Biochemist: This site mixes greasy helical side chains with amides and charged groups, so a binder has to cover hydrocarbon without stranding polar atoms away from water. The target is a dinitrogenase iron-molybdenum cofactor biosynthesis domain-containing protein from Bacteroidales, and the binder is a nanobody, numbered sequentially along its chain.

The target is: MIIAISIDKEDNLDQPVSENFGRSQWFCLYNTDTKIVRFIENIAGAAKQNAGIKTINFLLELNVDIVVSGRFGTIATVLLREKNIQIIIPQKTKILSEIINQLKNQKL

The starting nanobody is: EVQLVESGGGLVQPGRSLTLSCAASGFTLSKYISGWYRQAPGKQRELVAAIYRGFTDYADSVKGRFTISRDNAKNSIYLQMNSLRPEDTALYYCAAVSFLTTEEYWGQGTQVTVSS

Backbone model:
């Protein structure tokens, strides 16, 4: 499975998860099969309009199965669900490195 | 010939209410993500409210004051604007966006001015 975590800085494991799914500047991608973690710029997040829709299409092109963000809009949630992308909103732990460690321990 | 036509703008005093209307022709509005955007002088266009399959989202600055609705029989959306403030002054655009094709349709805009 491919898990995308919305973040705002490249290559900073101490950063919090972004509170803005559609306009996050980066995603941290975790592949549960290969255990590889990589960072990719969210080119759709800088769009003048409809960044949320464009970000969802970007994640679909990357074959993302699960997206993690601090907040999602209601329409974004509906669209993600329609495309079989699961959403996760962290409740207690919001730091990227800690979220990655929790995902590794859940054996997703 | 696809068209979105806004109406209902005008000059109102702070604290008053205004209702904007947007009628679509040439396509079925309910099949699109539909909404209202606004642009104040010298600022970028921003999303105000959106509706899709009965689900709604609002800009934080208008939550609790503005309500988007849709009337499928009239192929129209509306924006009820309550407790208007001077910072709500802008040109308001109706828009419809296809998620599948990313096609965007825009109206010409209707001016809302909130001033004493």
């Amino acid at each position: 499975m491919i898990i995308a975590i919305s973040i705002d800085k490249e290559d900073n494991l101490d950063q919090p998860v972004s509170e803005n799914f559609g306009r996050s500047q980066w995603f941290c991608l975790y592949n549960t099969d290969t255990k590889i973690v990589r960072f990719i710029e969210n080119i759709a997040g800088a769009a003048k309009q409809n960044a949320g829709i464009k970000t969802i299409n970007f994640l679909l092109e990357l074959n993302v199965d699960i997206v993690v963000s601090g907040r999602f809009g209601t329409i974004a949630t509906v669209l993600l669900r329609e495309k079989n992308i699961q959403i996760i909103i962290p409740q207690k732990t919001k730091i990227l490195s800690e979220i990655i460690n929790q995902l590794k321990n859940q054996k997703l | 010939e696809v068209q979105l036509v806004e109406s209902g703008g005008g000059l109102v005093q702070p604290g008053r209410s205004l209702t904007l209307s947007c009628a679509a022709s040439g396509f079925t509005l309910s099949k699109y993500i539909s909404g209202w955007y606004r642009q104040a002088p010298g600022k970028q266009r921003e999303l105000v409210a959106a509706i899709y399959r009965g689900f709604t989202d609002y800009a934080d600055s208008v939550k609790g004051r503005f309500t988007i609705s849709r009337d499928n029989a009239k192929n129209s959306i509306y924006l009820q604007m309550n407790s208007l403030r001077p910072e709500d002054t802008a040109l308001y655009y109706c828009a419809a966006v296809s998620f599948l094709t990313t096609e965007e349709y825009w109206g010409q805009g209707t001016q809302v001015t909130v001033s004493s």

Structural biologist: Every structure here, and every gain, loss or tie, is estimated by computation rather than measured. Each variant is compared with the baseline, the best design so far.

Biochemist: What does G to E at position 54 do?

Structural biologist: It gives a comparable predicted binder, so the baseline stays. Neither residue at this CDR2 position makes lasting contact with the target.

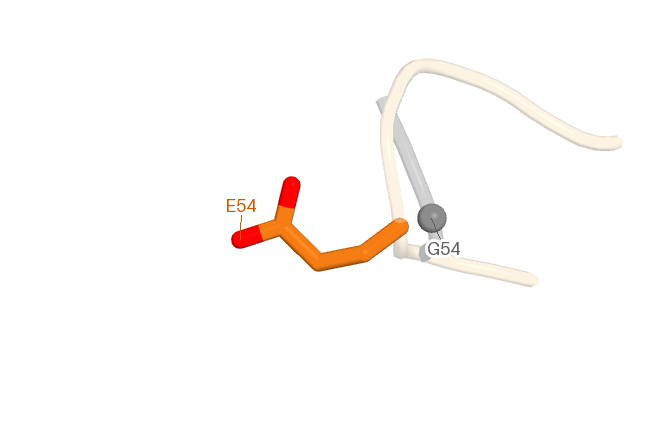
G to E at position 54, with old in gray and new in orange; target residues, blue elsewhere, are too distant to appear. Only one of the repeated predictions is pictured each time, with dashes for its possible hydrogen bonds; the text goes by what most predictions agree on, which may be fewer bonds.

Biochemist: And R to M at position 53?

Structural biologist: That is a poorer predicted binder. R53 in CDR2 forms a salt bridge with target E82, which neutral methionine only grazes. Losing the charge pair probably outweighs a new contact between binder I33 and target I75.

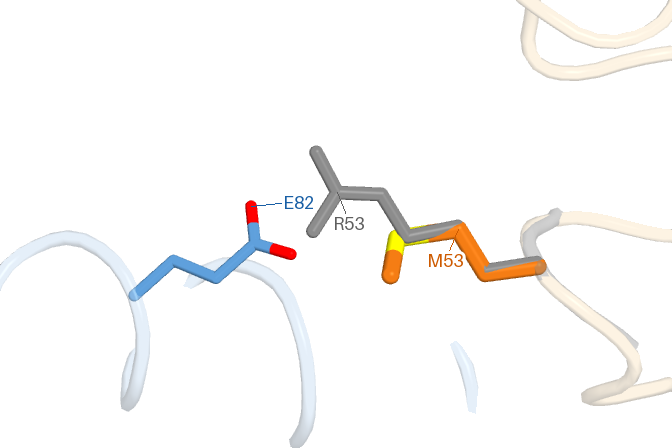
R to M at position 53, with target E82.

Biochemist: What about Y to I at position 52 with F to V at position 55?

Structural biologist: The variant is a much poorer predicted binder. In the baseline, Y52 lies against target I75, V78 and L79 and hydrogen-bonds to E82, while binder F55 covers target T74 and V78. The variant cannot be placed reliably. Smaller branched side chains may leave this helix uncovered, but neither substitution is isolated.

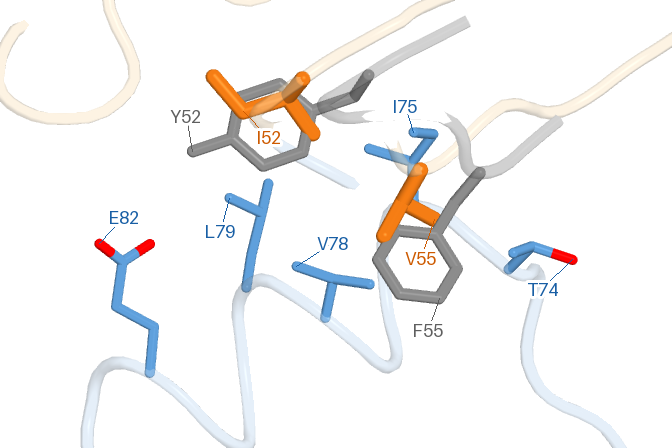
Y to I at position 52 and F to V at position 55, with target T74, I75, V78, L79 and E82.

Biochemist: How does D to G at position 57 fare?

Structural biologist: It is a better predicted binder and becomes the baseline. D57 in CDR2 hydrogen-bonds to target T74 and the backbone of T74 and I75; glycine merely brushes T74 and V78. The nanobody shifts, bringing framework L47 against target T74 and I75, and its R53 more snugly against target E82. Binder Y37 loses its hydrogen bond to target N50, and binder Y52 leaves target I75 and V78. The new seating apparently repays those losses.

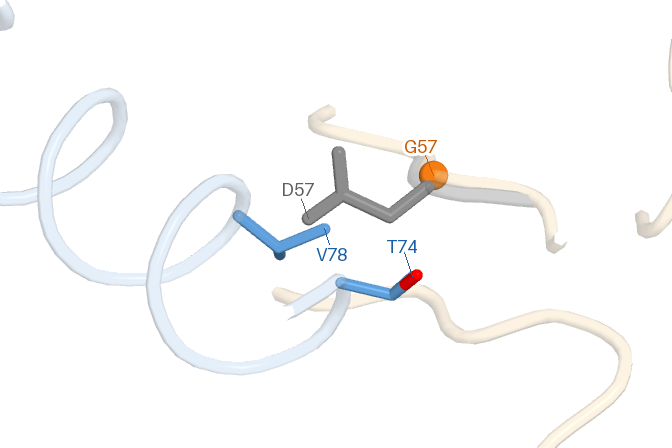
D to G at position 57, the old binder overlaid on the new pose, with target T74 and V78.

Biochemist: And T to S at position 102?

Structural biologist: A poorer predicted binder results. T102 in CDR3 nestles against target N50, I53 and K54, whereas serine makes just a backbone hydrogen bond to N50. Threonine's methyl group likely supports the packing.

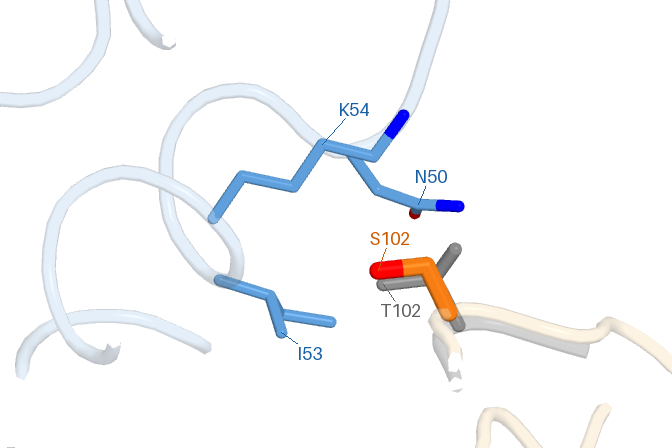
T to S at position 102, with target N50, I53 and K54.

Biochemist: What happens with G to F at position 57?

Structural biologist: It makes a much poorer predicted binder. Glycine sits close to target T74 and V78, and with phenylalanine no dependable arrangement emerges. There may be no room for a ring.

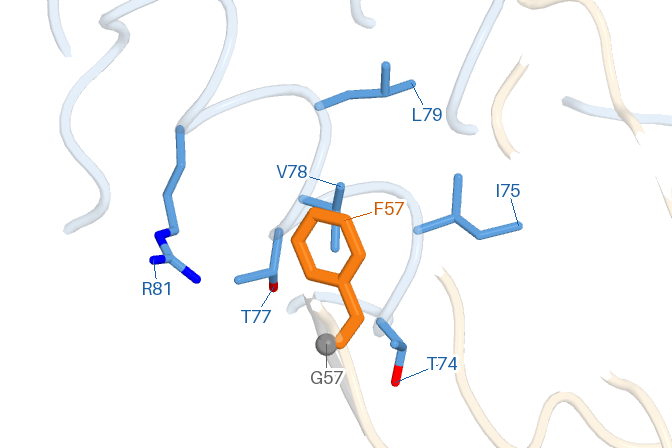
G to F at position 57, overlaid on the earlier pose, with target T74, I75, V78 and R81.

Biochemist: And V to Y at position 97?

Structural biologist: This too is a much poorer predicted binder. V97 in CDR3 rests on target I53, while the tyrosine variant has no convincing placement. Its bulk plausibly disrupts a close hydrophobic fit.

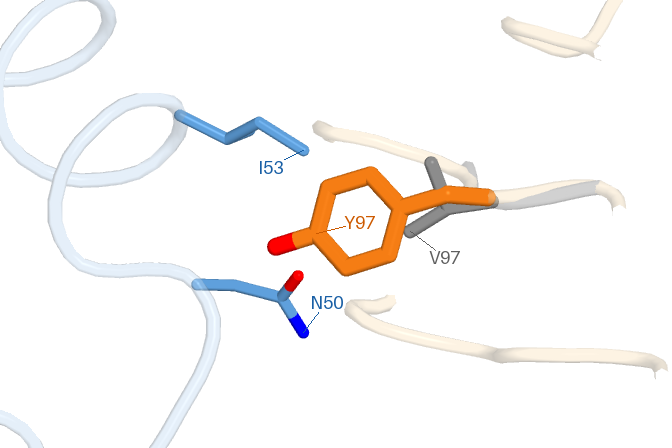
V to Y at position 97, overlaid on the earlier pose, with target N50 and I53.

Biochemist: What of S to T at position 98 with E to G at position 104?

Structural biologist: Together they give a much poorer predicted binder. In the baseline, S98 skims target I53 and binder E104 hydrogen-bonds to target N50. The variant's placement is uncertain; removing that bond could matter, but the effects cannot be separated.

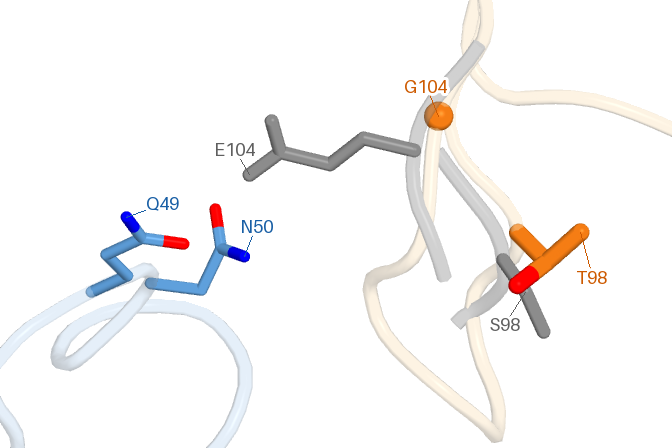
S to T at position 98 and E to G at position 104, with target Q49 and N50.

Biochemist: How about G to D at position 57 with T to D at position 102?

Structural biologist: That pair is a poorer predicted binder. D57 regains its hydrogen bonds to target T74 and I75, but the nanobody shifts and its L47 leaves them. D102 only grazes target K54, giving up threonine's packing. Either change could contribute.

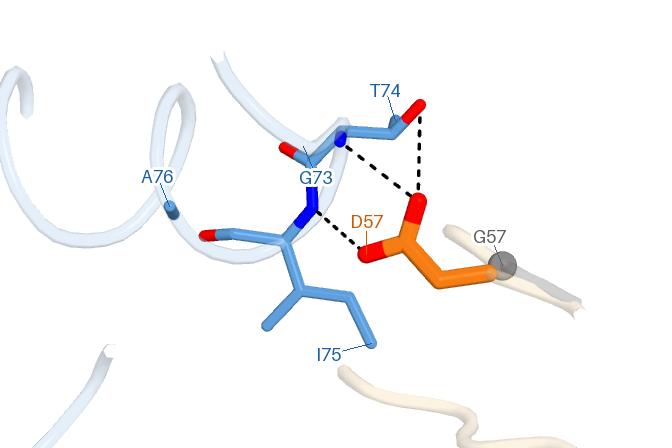
G to D at position 57, the old binder overlaid on the new pose, with target G73, T74, I75 and A76.

Biochemist: And E to N at position 104?

Structural biologist: The predicted binder is poorer. Glutamate hydrogen-bonds to target N50, while the shorter, neutral asparagine hardly reaches Q49 and N50, suggesting that length or charge matters. Binder T56 also loses a backbone hydrogen bond to target R81, although binder T102 gains one to target N50.

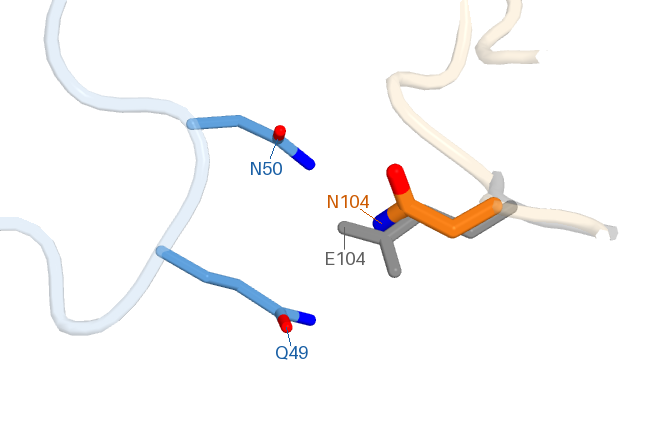
E to N at position 104, with target Q49 and N50.

Biochemist: What comes of F to P at position 99 with T to P at position 102?

Structural biologist: It is a much poorer predicted binder. F99 contacts target I53, I56, N57, L60, L79 and K83; proline keeps only the backbone hydrogen bond to N57. Binder P102 just brushes target Q49 and N50, and binder E104 loses its bond to target N50. This variant alone cannot apportion the damage.

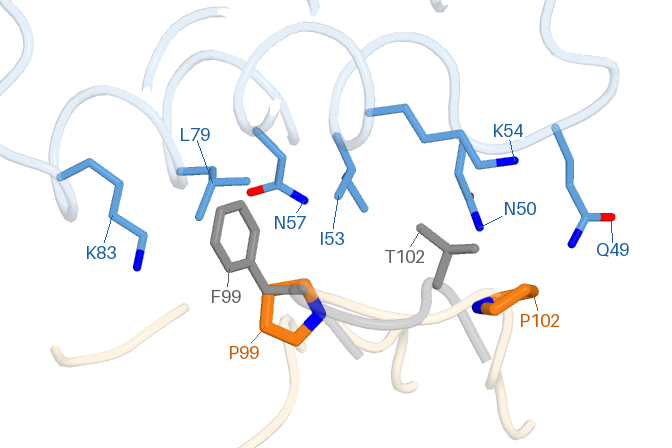
F to P at position 99 and T to P at position 102, with target N50, I53, K54, N57 and L79.

Biochemist: And I to N at position 33?

Structural biologist: A much poorer predicted binder emerges. I33 in CDR1 meets target I53 and L79, and the asparagine variant cannot be positioned with confidence. An amide probably finds nothing there to replace its water.

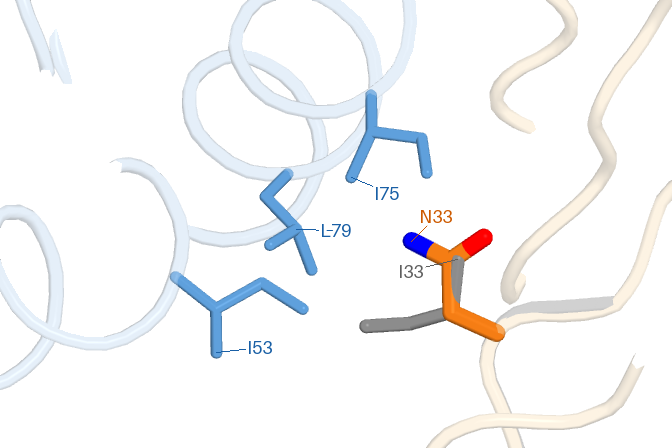
I to N at position 33, overlaid on the earlier pose, with target I53, I75 and L79.

Biochemist: What about G to D at position 57 with T to S at position 102?

Structural biologist: This is a poorer predicted binder. D57 again bonds to target T74 and I75 in a shifted pose that pulls binder L47 away. S102 trades threonine's packing for a hydrogen bond to target N57. The result agrees with the single substitutions at both positions.

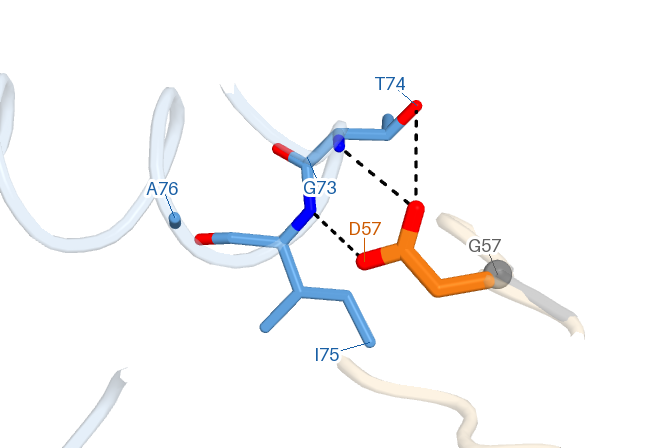
G to D at position 57, the old binder overlaid on the new pose, with target G73, T74, I75 and A76.

Biochemist: And F to P at position 99 alone?

Structural biologist: That is a better predicted binder, and P99 joins G57 in the baseline. Proline keeps the backbone hydrogen bond to target N57 and contact with L79, while binder I33 gains target I75. With most of the ring's contacts gone, the contacts do not readily explain the gain; proline may stiffen CDR3 usefully. This points to P102, alone or in combination, as the trouble in the double proline variant.

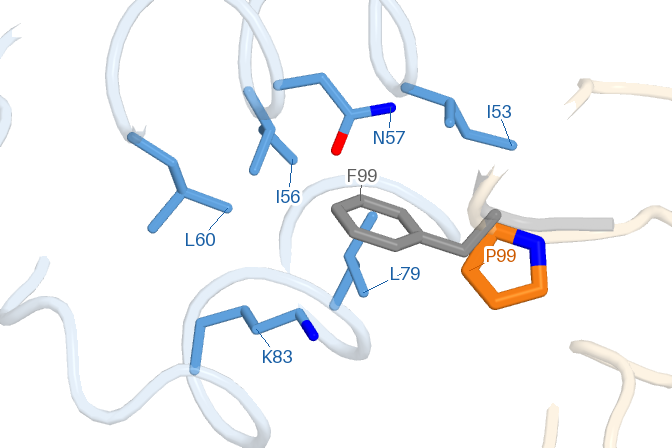
F to P at position 99, with target I53, I56, N57, L60, L79 and K83.

Biochemist: How do A to V at position 50 and L to S at position 100 fare together?

Structural biologist: They yield a better predicted binder, and both enter the baseline. A50 in CDR2 scarcely reaches target T74, I75 and V78, whereas valine presses against I75 and V78. In CDR3, L100 grazes target N57, while serine makes a backbone hydrogen bond to it. Fuller packing, the added bond or both could be responsible.

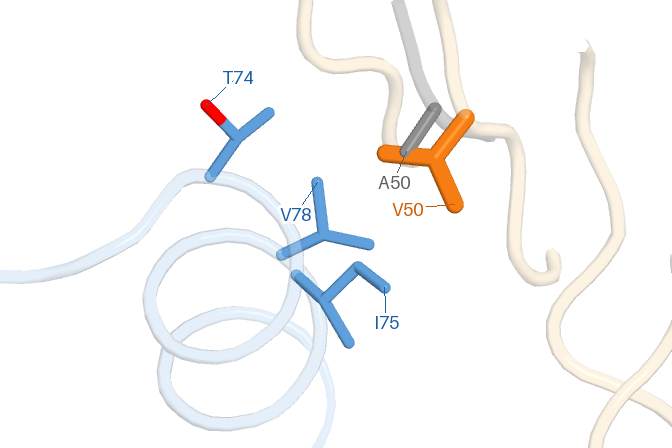
A to V at position 50, with target T74, I75 and V78.

Biochemist: And V to R at position 97?

Structural biologist: The variant is a much poorer predicted binder. Valine's contact with target I53 gives way to an unreliable pose. Arginine and tyrosine are both larger and more polar, so this spot seems to need something compact and nonpolar.

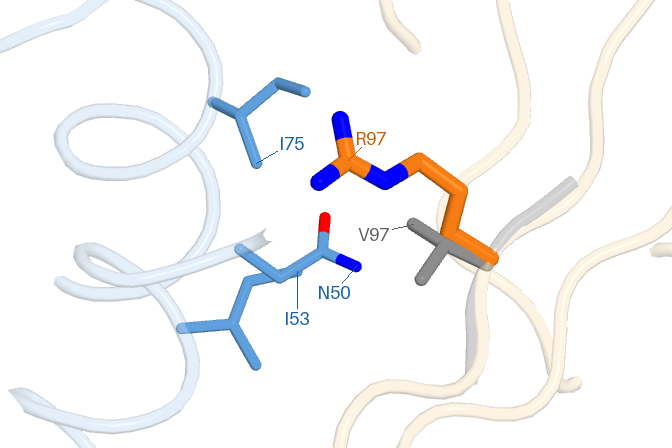
V to R at position 97, overlaid on the earlier pose, with target N50, I53 and I75.

Biochemist: What does I to V at position 33 do?

Structural biologist: It leaves a poorer predicted binder. Isoleucine spans target I53, I75 and L79, but valine, one carbon smaller, retains only L79. Reach appears to matter alongside hydrophobicity.

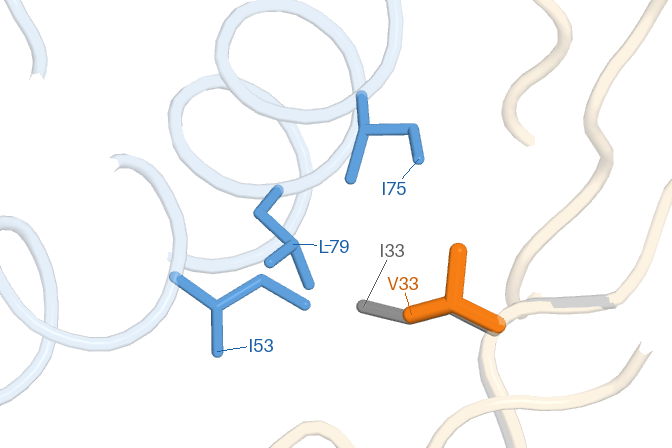
I to V at position 33, with target I53, I75 and L79.

Biochemist: And V to A at position 50 with P to F at position 99?

Structural biologist: That is a much poorer predicted binder. Alanine loosens the contact with target I75 and V78. Phenylalanine recovers its broad contacts, but binder I33 loses target I75. The two effects are not separated here, though restoring the ring clearly does not rescue the variant.

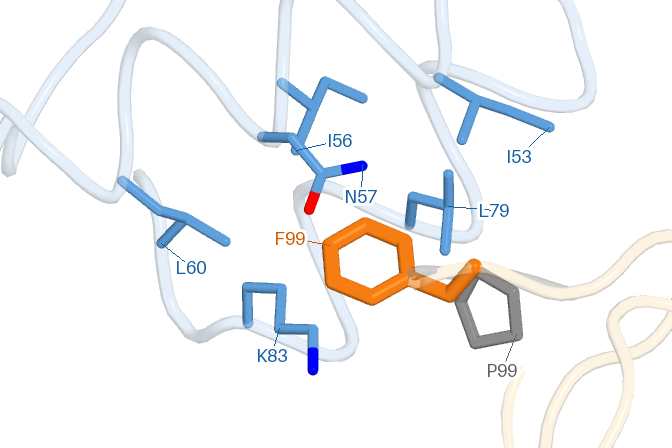
P to F at position 99, with target I53, I56, N57, L60, L79 and K83.

Biochemist: Which design comes out best?

Structural biologist: It carries D to G at position 57, F to P at position 99, A to V at position 50 and L to S at position 100. It is a much better predicted binder than the start, with a confidently modelled interface.

Its sequence is: EVQLVESGGGLVQPGRSLTLSCAASGFTLSKYISGWYRQAPGKQRELVAVIYRGFTGYADSVKGRFTISRDNAKNSIYLQMNSLRPEDTALYYCAAVSPSTTEEYWGQGTQVTVSS

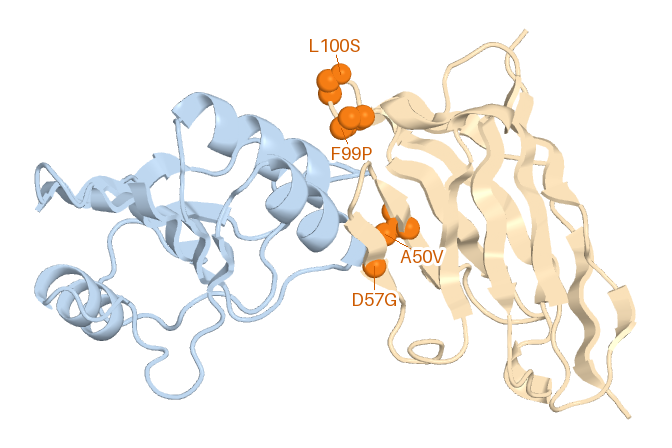
The final complex, with the target pale blue, the binder pale orange and the changed side chains as orange spheres.

Biochemist: So what does this target want from a binder?

Structural biologist: The predictions favor fitted aliphatic side chains, binder I33, L47, V50 and V97, over target I53, I75, V78 and L79. Beside them, aromatic Y52 and F55 cover the target helix around E82, which pairs with the binder's positive R53. In CDR3, they favor P99 and S100 making backbone hydrogen bonds to target N57, with binder T102 against target N50, I53 and K54, and binder E104 bonding to target N50. On the binder, they favor glycine over aspartate or phenylalanine at 57, and argue against large polar residues at 97, shorter or polar ones at 33, replacing T102, or removing the charged side chains at 53 and 104.